# Design review of an antibody Fv against an archaeal AsnC/Lrp protein

The target is an archaeal transcription regulator AsnC/Lrp ligand binding domain-containing protein.

Target sequence, possibly a single domain: MRDITAKLISLFKEGYATPQIARIAKKLKVPSTTIHYNIKKLEKEGAIKRYKAVFNHKKIEQGFCAFVLISIAVEEYSDPEKFATELAKHPEVESVDICTGDWEVILKVHVKDQDEYYNFVKNVVSRKGITKIITLTSLKQLKSEFVT

Starting Fv, with each chain numbered sequentially: VH: QVQLTESGPGLVAPSQSLSITCTVSGFSLTSYLVHWVRQPPGKGLEWLVVINKGGRTYYNSALKSRLSISKDNSKSQVFLKMNSLQTDDTAMYYCARGAPMDYWGQGTTLTVSS VL: DIELTQSPATLSVTPGDSVSLSCRASQSVDDMLHWYQQKSHESPRLLIKYASESMSGIPSRFSGSGSGTDFTLSINSVETEDFGMYFCQQSWMKPLTFGGGTKLEIK

Computed backbone of the complex, before any changes:
Amino acid sequence: MRDITAKLISLFKEGYATPQIARIAKKLKVPSTTIHYNIKKLEKEGAIKRYKAVFNHKKIEQGFCAFVLISIAVEEYSDPEKFATELAKHPEVESVDICTGDWEVILKVHVKDQDEYYNFVKNVVSRKGITKIITLTSLKQLKSEFVT
Amino acid sequence: QVQLTESGPGLVAPSQSLSITCTVSGFSLTSYLVHWVRQPPGKGLEWLVVINKGGRTYYNSALKSRLSISKDNSKSQVFLKMNSLQTDDTAMYYCARGAPMDYWGQGTTLTVSS
Amino acid sequence: DIELTQSPATLSVTPGDSVSLSCRASQSVDDMLHWYQQKSHESPRLLIKYASESMSGIPSRFSGSGSGTDFTLSINSVETEDFGMYFCQQSWMKPLTFGGGTKLEIK
Repeated sequence: MRDITAKLISLFKEGYATPQIARIAKKLKVPSTTIHYNIKKLEKEGAIKRYKAVFNHKKIEQGFCAFVLISIAVEEYSDPEKFATELAKHPEVESVDICTGDWEVILKVHVKDQDEYYNFVKNVVSRKGITKIITLTSLKQLKSEFVT
Repeated sequence: QVQLTESGPGLVAPSQSLSITCTVSGFSLTSYLVHWVRQPPGKGLEWLVVINKGGRTYYNSALKSRLSISKDNSKSQVFLKMNSLQTDDTAMYYCARGAPMDYWGQGTTLTVSS
Repeated sequence: DIELTQSPATLSVTPGDSVSLSCRASQSVDDMLHWYQQKSHESPRLLIKYASESMSGIPSRFSGSGSGTDFTLSINSVETEDFGMYFCQQSWMKPLTFGGGTKLEIK
């Protein structure tokens, strides 16, 4: 059997995942056609945006996790969303939030190792409009589910 | 035709709270930042806080625990509140528009004295 | 905090003289440096933004230059209406900070 794990990981990151309708139908004791209809309803309403796997990041060459706290230049205060949206384009960035408090933007980043993180930070720091960054390396990820 | 006007209590006792209002005209608070800046008598200018067009606030961290800023877009008003006033809070208080600050109000004097 | 150091503290001149006012930042502020004039009992007036961009309605005798840490406001042929305080202000990072000012006065 061919090893296609790298290709599957890439597709699952993009949202090419499907609900296991037959398994859900067995669990809920309803026909698969009912499950399909209700899933499509949730998708049409926008309650489900996409399907993704929740990964063990160490097993997919992304075992270095950091939070990057960013201070922005005052010139960006008028439209911080425009600035932060450009940061969201970096593939290393899992999430971008505009925050209250002393730091204006927080990133969550996954890369392979410290060398890849250094290169990422170098590229981010060179962006006009960033005045300071602090890296908080995640020592242990105890919960990372995206929903509660 | 752009105008900012500050109004406040003038005289306040130490340890009490202050509320100052900036009323603007000639522009919309949904389009511009508004800052608060103060100037003690005979001294330089100290930036306090800004609120952006969307309502996000940015504080001088040295004063953050005592300050709050808010606005009412429909009334064209920006509000500054300060708690735990001391005599060294005595100053002229200005509101100012934009980055950089291109229009300033005339200021309102706050005196903190027993 | 970014400290802005203005020099000289006082500049005594005769109308018609040309002068330069200095502002030095404790770290680079790129071109995010602005100049204000404040006359006695008045609010500040923005003269120059982004180191060198004159505001509309400002006399052409005012000009700004510099970048990074060293900035200059130049006044060619000072007029009697120019006497007062001049402040630099950085908008690179919070807290926004002002220099201590240069007083331009008649000799």

All structures and effects on binding described here are computed, reflecting a prediction model's assessment of the interface rather than any measurement.

1. Heavy Leu33→Phe + light Asp30→Met + light Leu96→Gln. Predicted binding is greatly reduced. In the parent sequence, heavy Leu33 rests against target Tyr77 and Ser78, light Leu96 meets target Val74, and light Asp30 only grazes target Lys128. The variant cannot be placed reliably on the target, so its contacts are unknown. A larger ring may crowd target Tyr77, and a polar amide may suit the valine poorly, but neither change is tested alone. The starting design remains the parent.

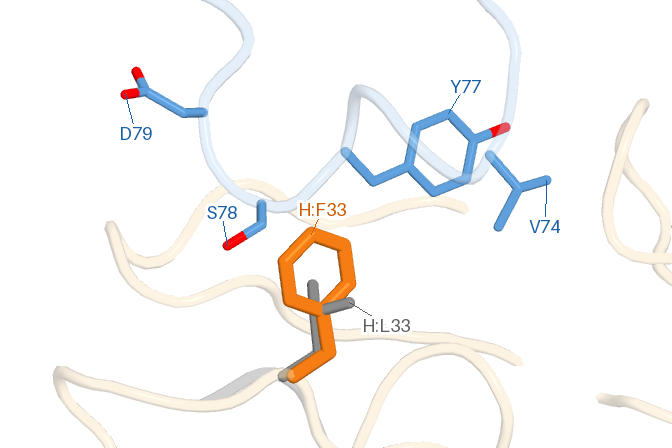
Heavy Leu33→Phe, overlaid on the parent's pose near target Val74, Tyr77, Ser78 and Asp79, with the old side chain gray, the new one orange and target residues blue. In every panel, a dashed line is a polar contact in that particular model; some don't hold up in repeat predictions, and the text doesn't count them.

2. Heavy Leu33→Ala + heavy Tyr58→Leu + light Lys94→Gln reduces predicted binding. Heavy Ala33 still reaches target Ser78 but not Tyr77, while heavy Leu58 keeps target Tyr77 and exchanges Glu104 for Val74. Neutral light Gln94 loses the lysine's salt bridge to target Glu104 and its hydrogen bond to the backbone of target Asp102. Elsewhere, heavy Lys53 gains a salt bridge to target Asp79, and heavy Lys64 loses its own to target Asp102. Thinner packing and lost charge pairing are both plausible causes, and the changes are dropped.

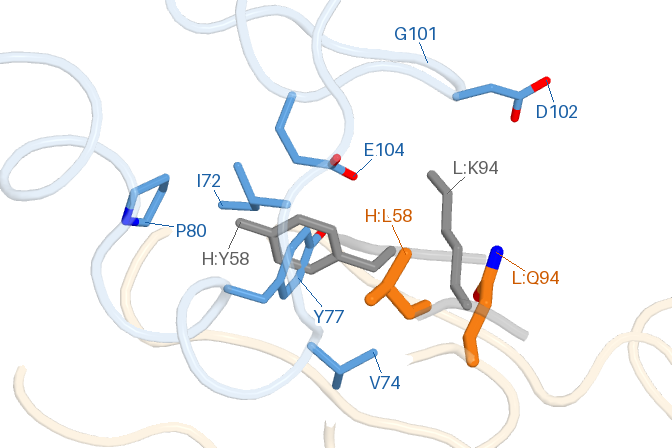
Heavy Tyr58→Leu and light Lys94→Gln beside target Val74, Tyr77, Asp102 and Glu104.

3. With heavy Arg56→Tyr, predicted binding is improved. The arginine, in CDR-H2, lies against target Thr100 and hydrogen-bonds to the backbone of target Cys99. The tyrosine instead covers target Pro80 and Glu81 on a helix and Ile98 on a strand, and hydrogen-bonds to that glutamate. An aromatic ring probably suits the nonpolar proline and isoleucine, while its hydroxyl offers the carboxylate a partner. Light Lys94 shifts its hydrogen bond to the backbone of target Gly101, and light Asp30 gains a salt bridge to target Lys128. The heavy Lys64 salt bridge and a hydrogen bond from light Tyr50 to target Glu75 disappear. This variant becomes the parent sequence.

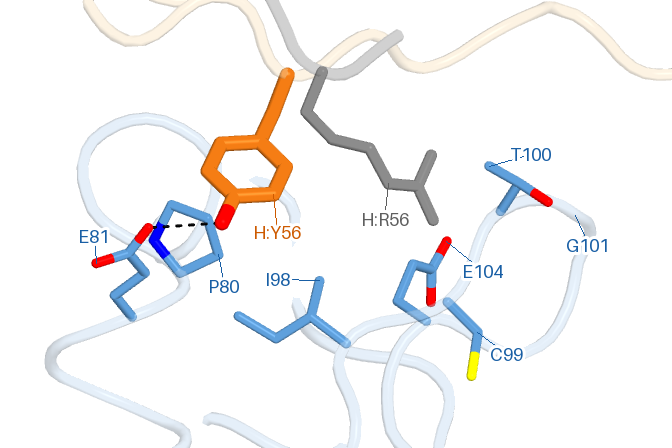
Heavy Arg56→Tyr among target Pro80, Glu81, Ile98, Cys99 and Thr100.

4. Heavy Tyr56→His. Predicted binding is reduced. Histidine keeps the contact with target Pro80 but loses Ile98 and Glu81, including the hydrogen bond. The salt bridge from light Asp30 also goes. The smaller, more polar ring seems unable to span the helix and strand, which suggests that aromatic character alone is insufficient here. Heavy Tyr56 stays.

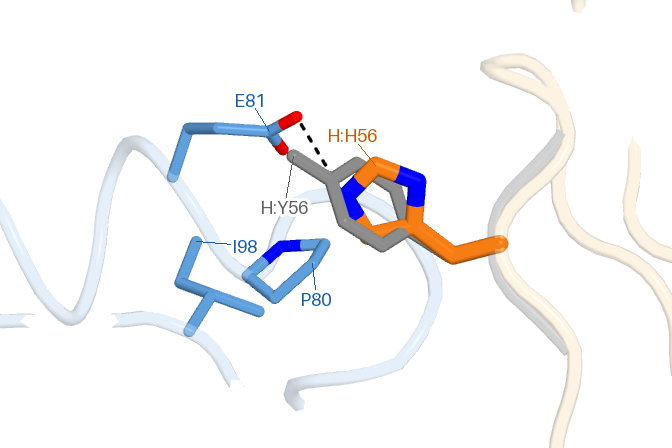
Heavy Tyr56→His with target Pro80, Glu81 and Ile98.

5. Heavy Tyr56→Phe + light Ser91→Ala + light Leu96→Trp leaves predicted binding sharply reduced. No dependable binding arrangement emerges, so any explanation rests on the parent. Phenylalanine lacks the hydroxyl needed to bond to target Glu81, and tryptophan adds considerable bulk where light Leu96 meets target Val74. Light Ser91 makes only glancing contact with target Val74 and Glu75. The effects cannot be separated, and none of the changes is kept.

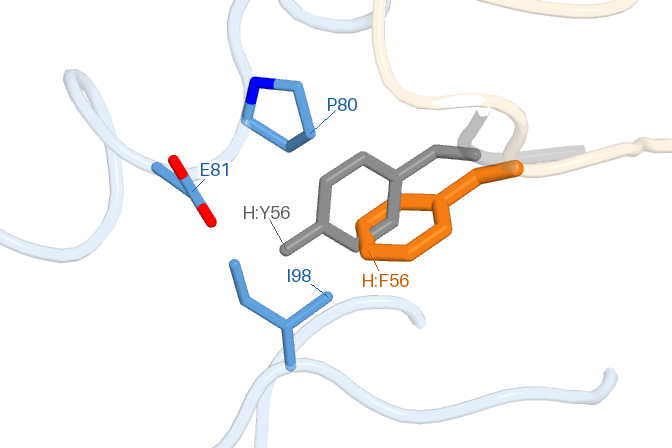
Heavy Tyr56→Phe beside target Pro80, Glu81 and Ile98.

6. Light Ser91→Pro reduces predicted binding. This CDR-L3 position goes from marginal contact to a backbone hydrogen bond with target Val74. Heavy Lys53 also pairs with target Asp79, and light Tyr50 regains target Glu75, although light Asp30 loses its salt bridge. These mostly added contacts do not explain the result. Proline restricts the backbone and may strain the loop, so the extra interactions could come at a cost. The serine is retained.

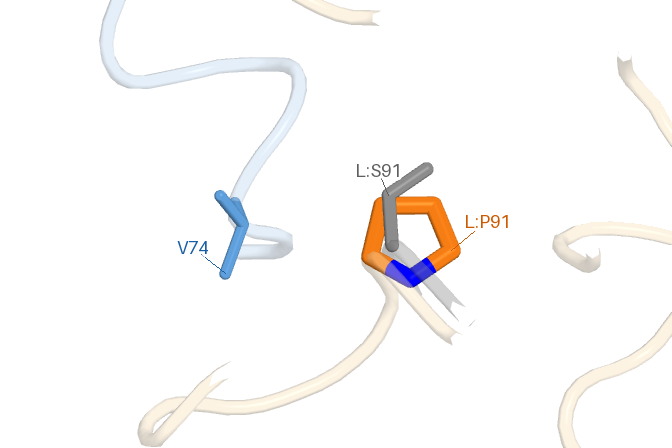
Light Ser91→Pro next to target Val74.

7. After light Trp92→Leu, predicted binding is essentially unchanged. The tryptophan lies across target Ala73 and Thr131, and its backbone hydrogen-bonds to that of target Val74. Leucine gives up the side-chain packing but preserves the backbone bond, and the light Asp30 salt bridge is again lost. This suggests that the position contributes more through its main chain than through its large ring. The parent sequence keeps tryptophan.

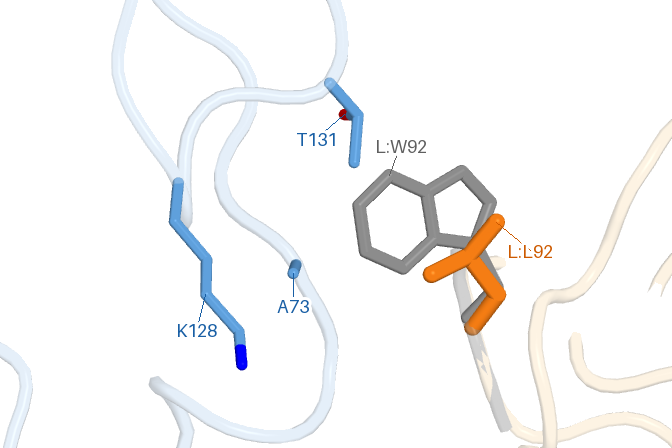
Light Trp92→Leu near target Ala73, Lys128 and Thr131.

8. Heavy Leu33→Thr + light Trp92→Phe + light Met93→Leu. Predicted binding is greatly reduced. Heavy Thr33 touches target Ser78 but no longer Tyr77. Light Phe92 keeps target Thr131 while losing Ala73 and the backbone bond to Val74, and light Leu93 meets target Thr131 as methionine does. The light Asp30 salt bridge is absent too. Loosening the hold on target Tyr77 and Val74 together may account for the drop, though no single change can be blamed. The variant is set aside.

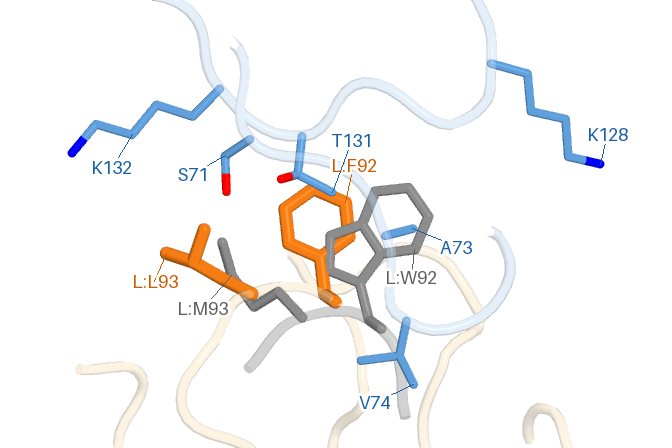
Light Trp92→Phe and light Met93→Leu with target Ala73, Val74, Lys128 and Thr131.

9. For heavy Tyr56→Trp + heavy Tyr58→Gln + light Met93→Ile, predicted binding is reduced. Heavy Trp56 spreads over target Tyr77, Pro80, Ile98 and Glu104 and bonds to the Cys99 backbone, but loses target Glu81. Heavy Gln58 stays against target Tyr77, trading contact with Glu104 for a hydrogen bond to the Gly101 backbone. Light Ile93 keeps target Thr131. Contacts with target Asp79 and Glu75 appear elsewhere as the light Asp30 salt bridge goes. The new interactions apparently fail to replace what the parent's residues provide, and the parent stands.

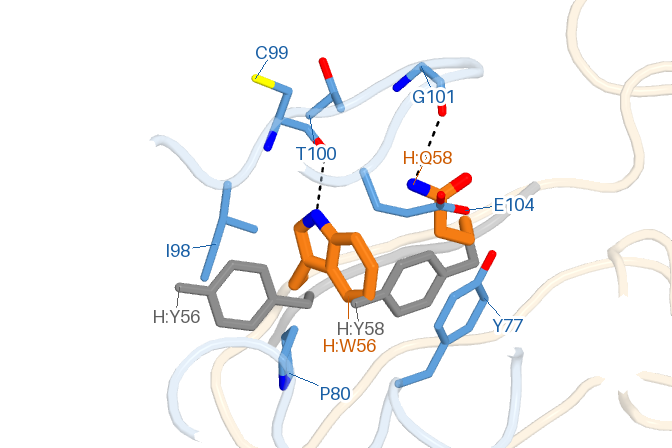
Heavy Tyr56→Trp and heavy Tyr58→Gln among target Tyr77, Pro80, Ile98, Cys99, Gly101 and Glu104.

10. Heavy Tyr32→Ser + heavy Met101→Leu + light Asp30→His. Predicted binding is improved. Neither heavy position, in CDR-H1 and CDR-H3 respectively, makes a consistent target contact before or after. Light His30, in CDR-L1, gives up the aspartate's salt bridge to target Lys128 and finds no lasting replacement. The contacts therefore do not explain the gain, which might arise indirectly through loop shape or packing within the Fv. That salt bridge does appear dispensable. All three changes pass into the parent sequence alongside heavy Tyr56.

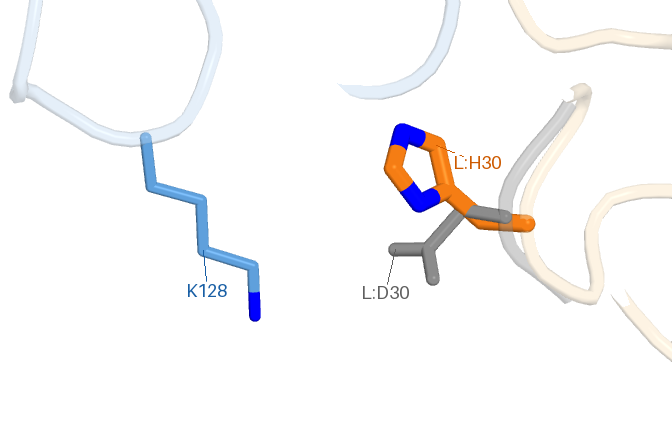
Light Asp30→His shown with target Lys128.

11. Heavy Leu33→His + heavy Tyr58→Ser + light Met93→Leu greatly reduces predicted binding. The model finds no convincing placement for this variant. In the parent, heavy Leu33 and Tyr58 both press against target Tyr77, and light Met93 contacts target Thr131. Making one neighbor of the target tyrosine more polar and the other much smaller could dismantle the surface that receives its ring, although a contribution from the light change cannot be excluded. Nothing is carried forward.

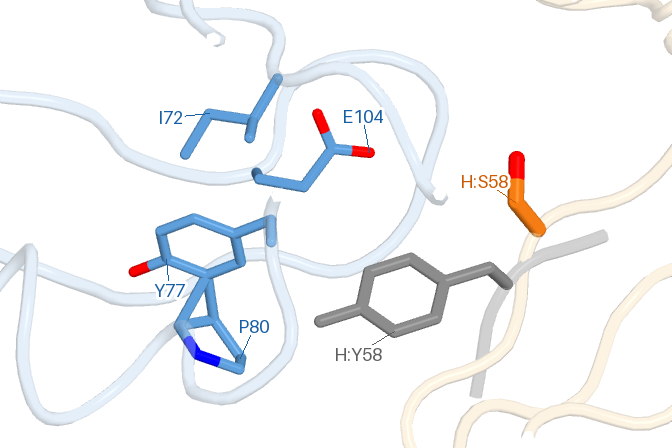
Heavy Tyr58→Ser near target Ile72, Tyr77, Pro80 and Glu104.

12. Heavy Tyr58→Phe leaves predicted binding about unchanged. Phenylalanine preserves the contacts with target Tyr77 and Glu104 and also reaches Pro80. The hydroxyl thus seems to add little, with the ring doing the useful work. That reading fits the poorer variants carrying leucine, glutamine or serine here, though each includes other changes. Tyrosine remains in the parent.

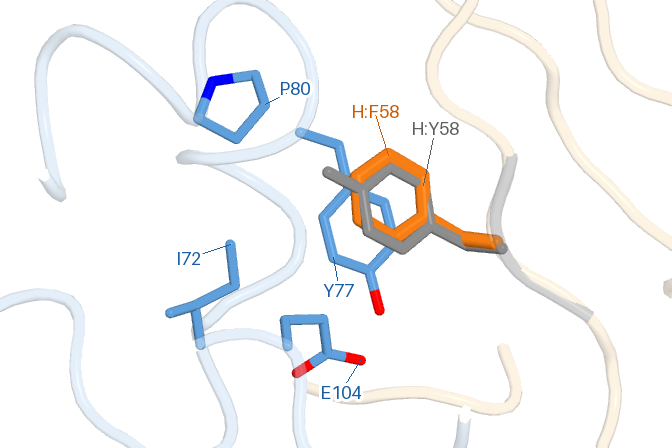
Heavy Tyr58→Phe near target Ile72, Tyr77, Pro80 and Glu104.

13. With heavy Tyr56→Gly, predicted binding is reduced. Removing the side chain eliminates the packing against target Pro80, Glu81 and Ile98, along with the hydrogen bond to the glutamate. Glycine makes no persistent contact and may also loosen CDR-H2. Together with the histidine result, this supports the idea that the tyrosine helps by reaching across this patch. It is kept.

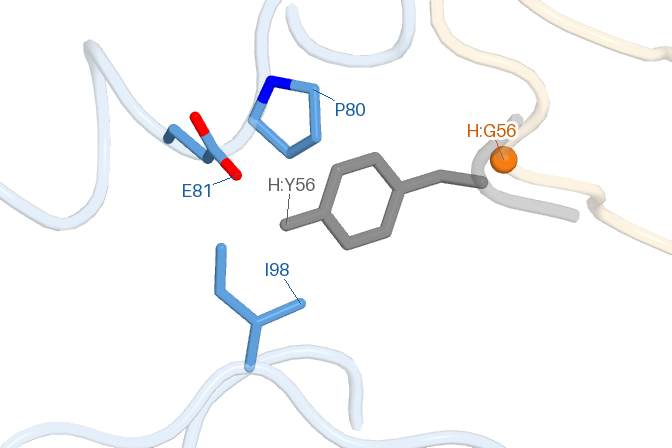
Heavy Tyr56→Gly with target Pro80, Glu81 and Ile98.

14. Light Trp92→Phe. Predicted binding is roughly unchanged. The smaller ring maintains contact with target Ala73 and Thr131, and the backbone bond to target Val74 survives, although light Lys94 loses its bond to target Gly101. Since phenylalanine is tolerated alone, the drop in variant 8 more likely reflects its other changes or their combination, with the caveat that the parents differ. Tryptophan stays.

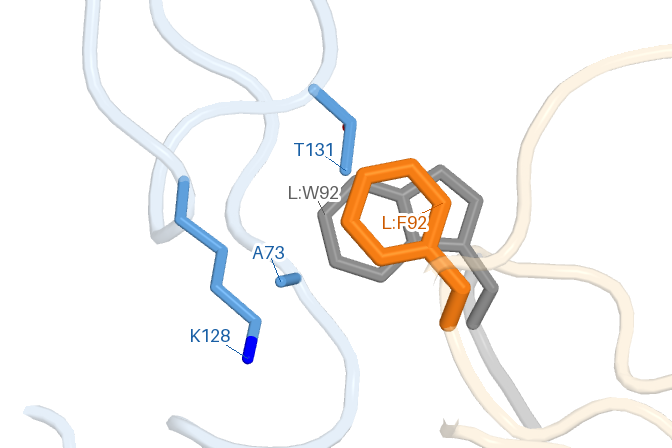
Light Trp92→Phe beside target Ala73, Lys128 and Thr131.

15. Heavy Val50→Ile + heavy Asn52→Thr + heavy Tyr58→Phe leaves predicted binding greatly reduced. Heavy Ile50 and Phe58 retain their predecessors' contacts, including target Tyr77. Heavy Thr52 also touches that tyrosine but lacks the asparagine's hydrogen bond to its backbone. Because heavy Phe58 alone is tolerated in variant 12, suspicion falls on the other two changes. The lost hydrogen bond is a plausible cause, as is crowding by the larger isoleucine. The parent sequence is retained.

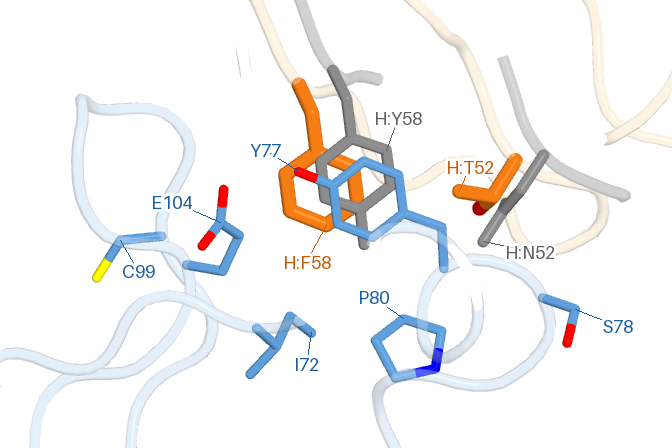
Heavy Tyr58→Phe and heavy Asn52→Thr around target Tyr77, Ser78, Pro80 and Glu104.

16. Light Lys94→Tyr sharply reduces predicted binding. In the parent, this CDR-L3 lysine forms salt bridges with target Asp102 and Glu104 and hydrogen-bonds to the backbone of target Gly101. The variant's position on the target is too uncertain to assign contacts. A bulky, neutral ring cannot supply the same charge pairing, so the acidic patch probably loses an important partner. The lysine is kept.

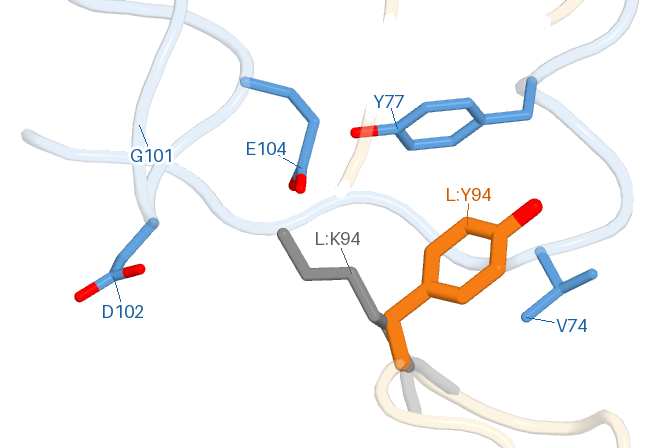
Light Lys94→Tyr among target Val74, Tyr77, Gly101, Asp102 and Glu104.

The best design is variant 10, which carries heavy Tyr32→Ser + heavy Arg56→Tyr + heavy Met101→Leu + light Asp30→His relative to the start. Its predicted binding is greatly improved over the starting design, and its interface is modelled with moderate confidence.

Final sequence: VH: QVQLTESGPGLVAPSQSLSITCTVSGFSLTSSLVHWVRQPPGKGLEWLVVINKGGYTYYNSALKSRLSISKDNSKSQVFLKMNSLQTDDTAMYYCARGAPLDYWGQGTTLTVSS VL: DIELTQSPATLSVTPGDSVSLSCRASQSVHDMLHWYQQKSHESPRLLIKYASESMSGIPSRFSGSGSGTDFTLSINSVETEDFGMYFCQQSWMKPLTFGGGTKLEIK

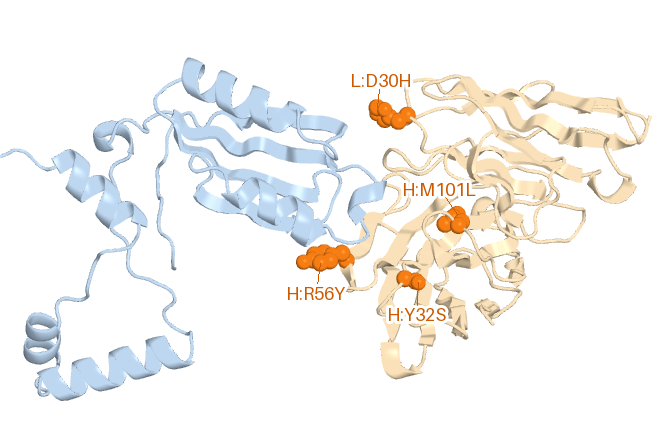
The whole final complex, with the target pale blue, the binder pale orange and side chains that differ from the start as orange spheres.

The predictions favor an interface carried mainly by CDR-H2 and CDR-L3. The clearest preferences, each supported by single changes, are tyrosine at heavy 56 to span target Pro80, Glu81 and Ile98, and a positively charged lysine at light 94 to meet target Asp102 and Glu104. Heavy 58 accepts either tyrosine or phenylalanine against target Tyr77. Light 92 accepts tryptophan, phenylalanine or leucine, with the backbone bond to target Val74 intact in each tolerated variant.

Less directly, the combined changes favor keeping moderately sized aliphatic side chains: heavy Leu33 and Val50 against target Tyr77, and light Leu96 against target Val74. They also favor heavy Asn52 as a hydrogen-bond partner for the target Tyr77 backbone. The predictions argue against shrinking heavy 56, putting a neutral ring at light 94, introducing proline at light 91, or reshaping several neighbors of target Tyr77 at once.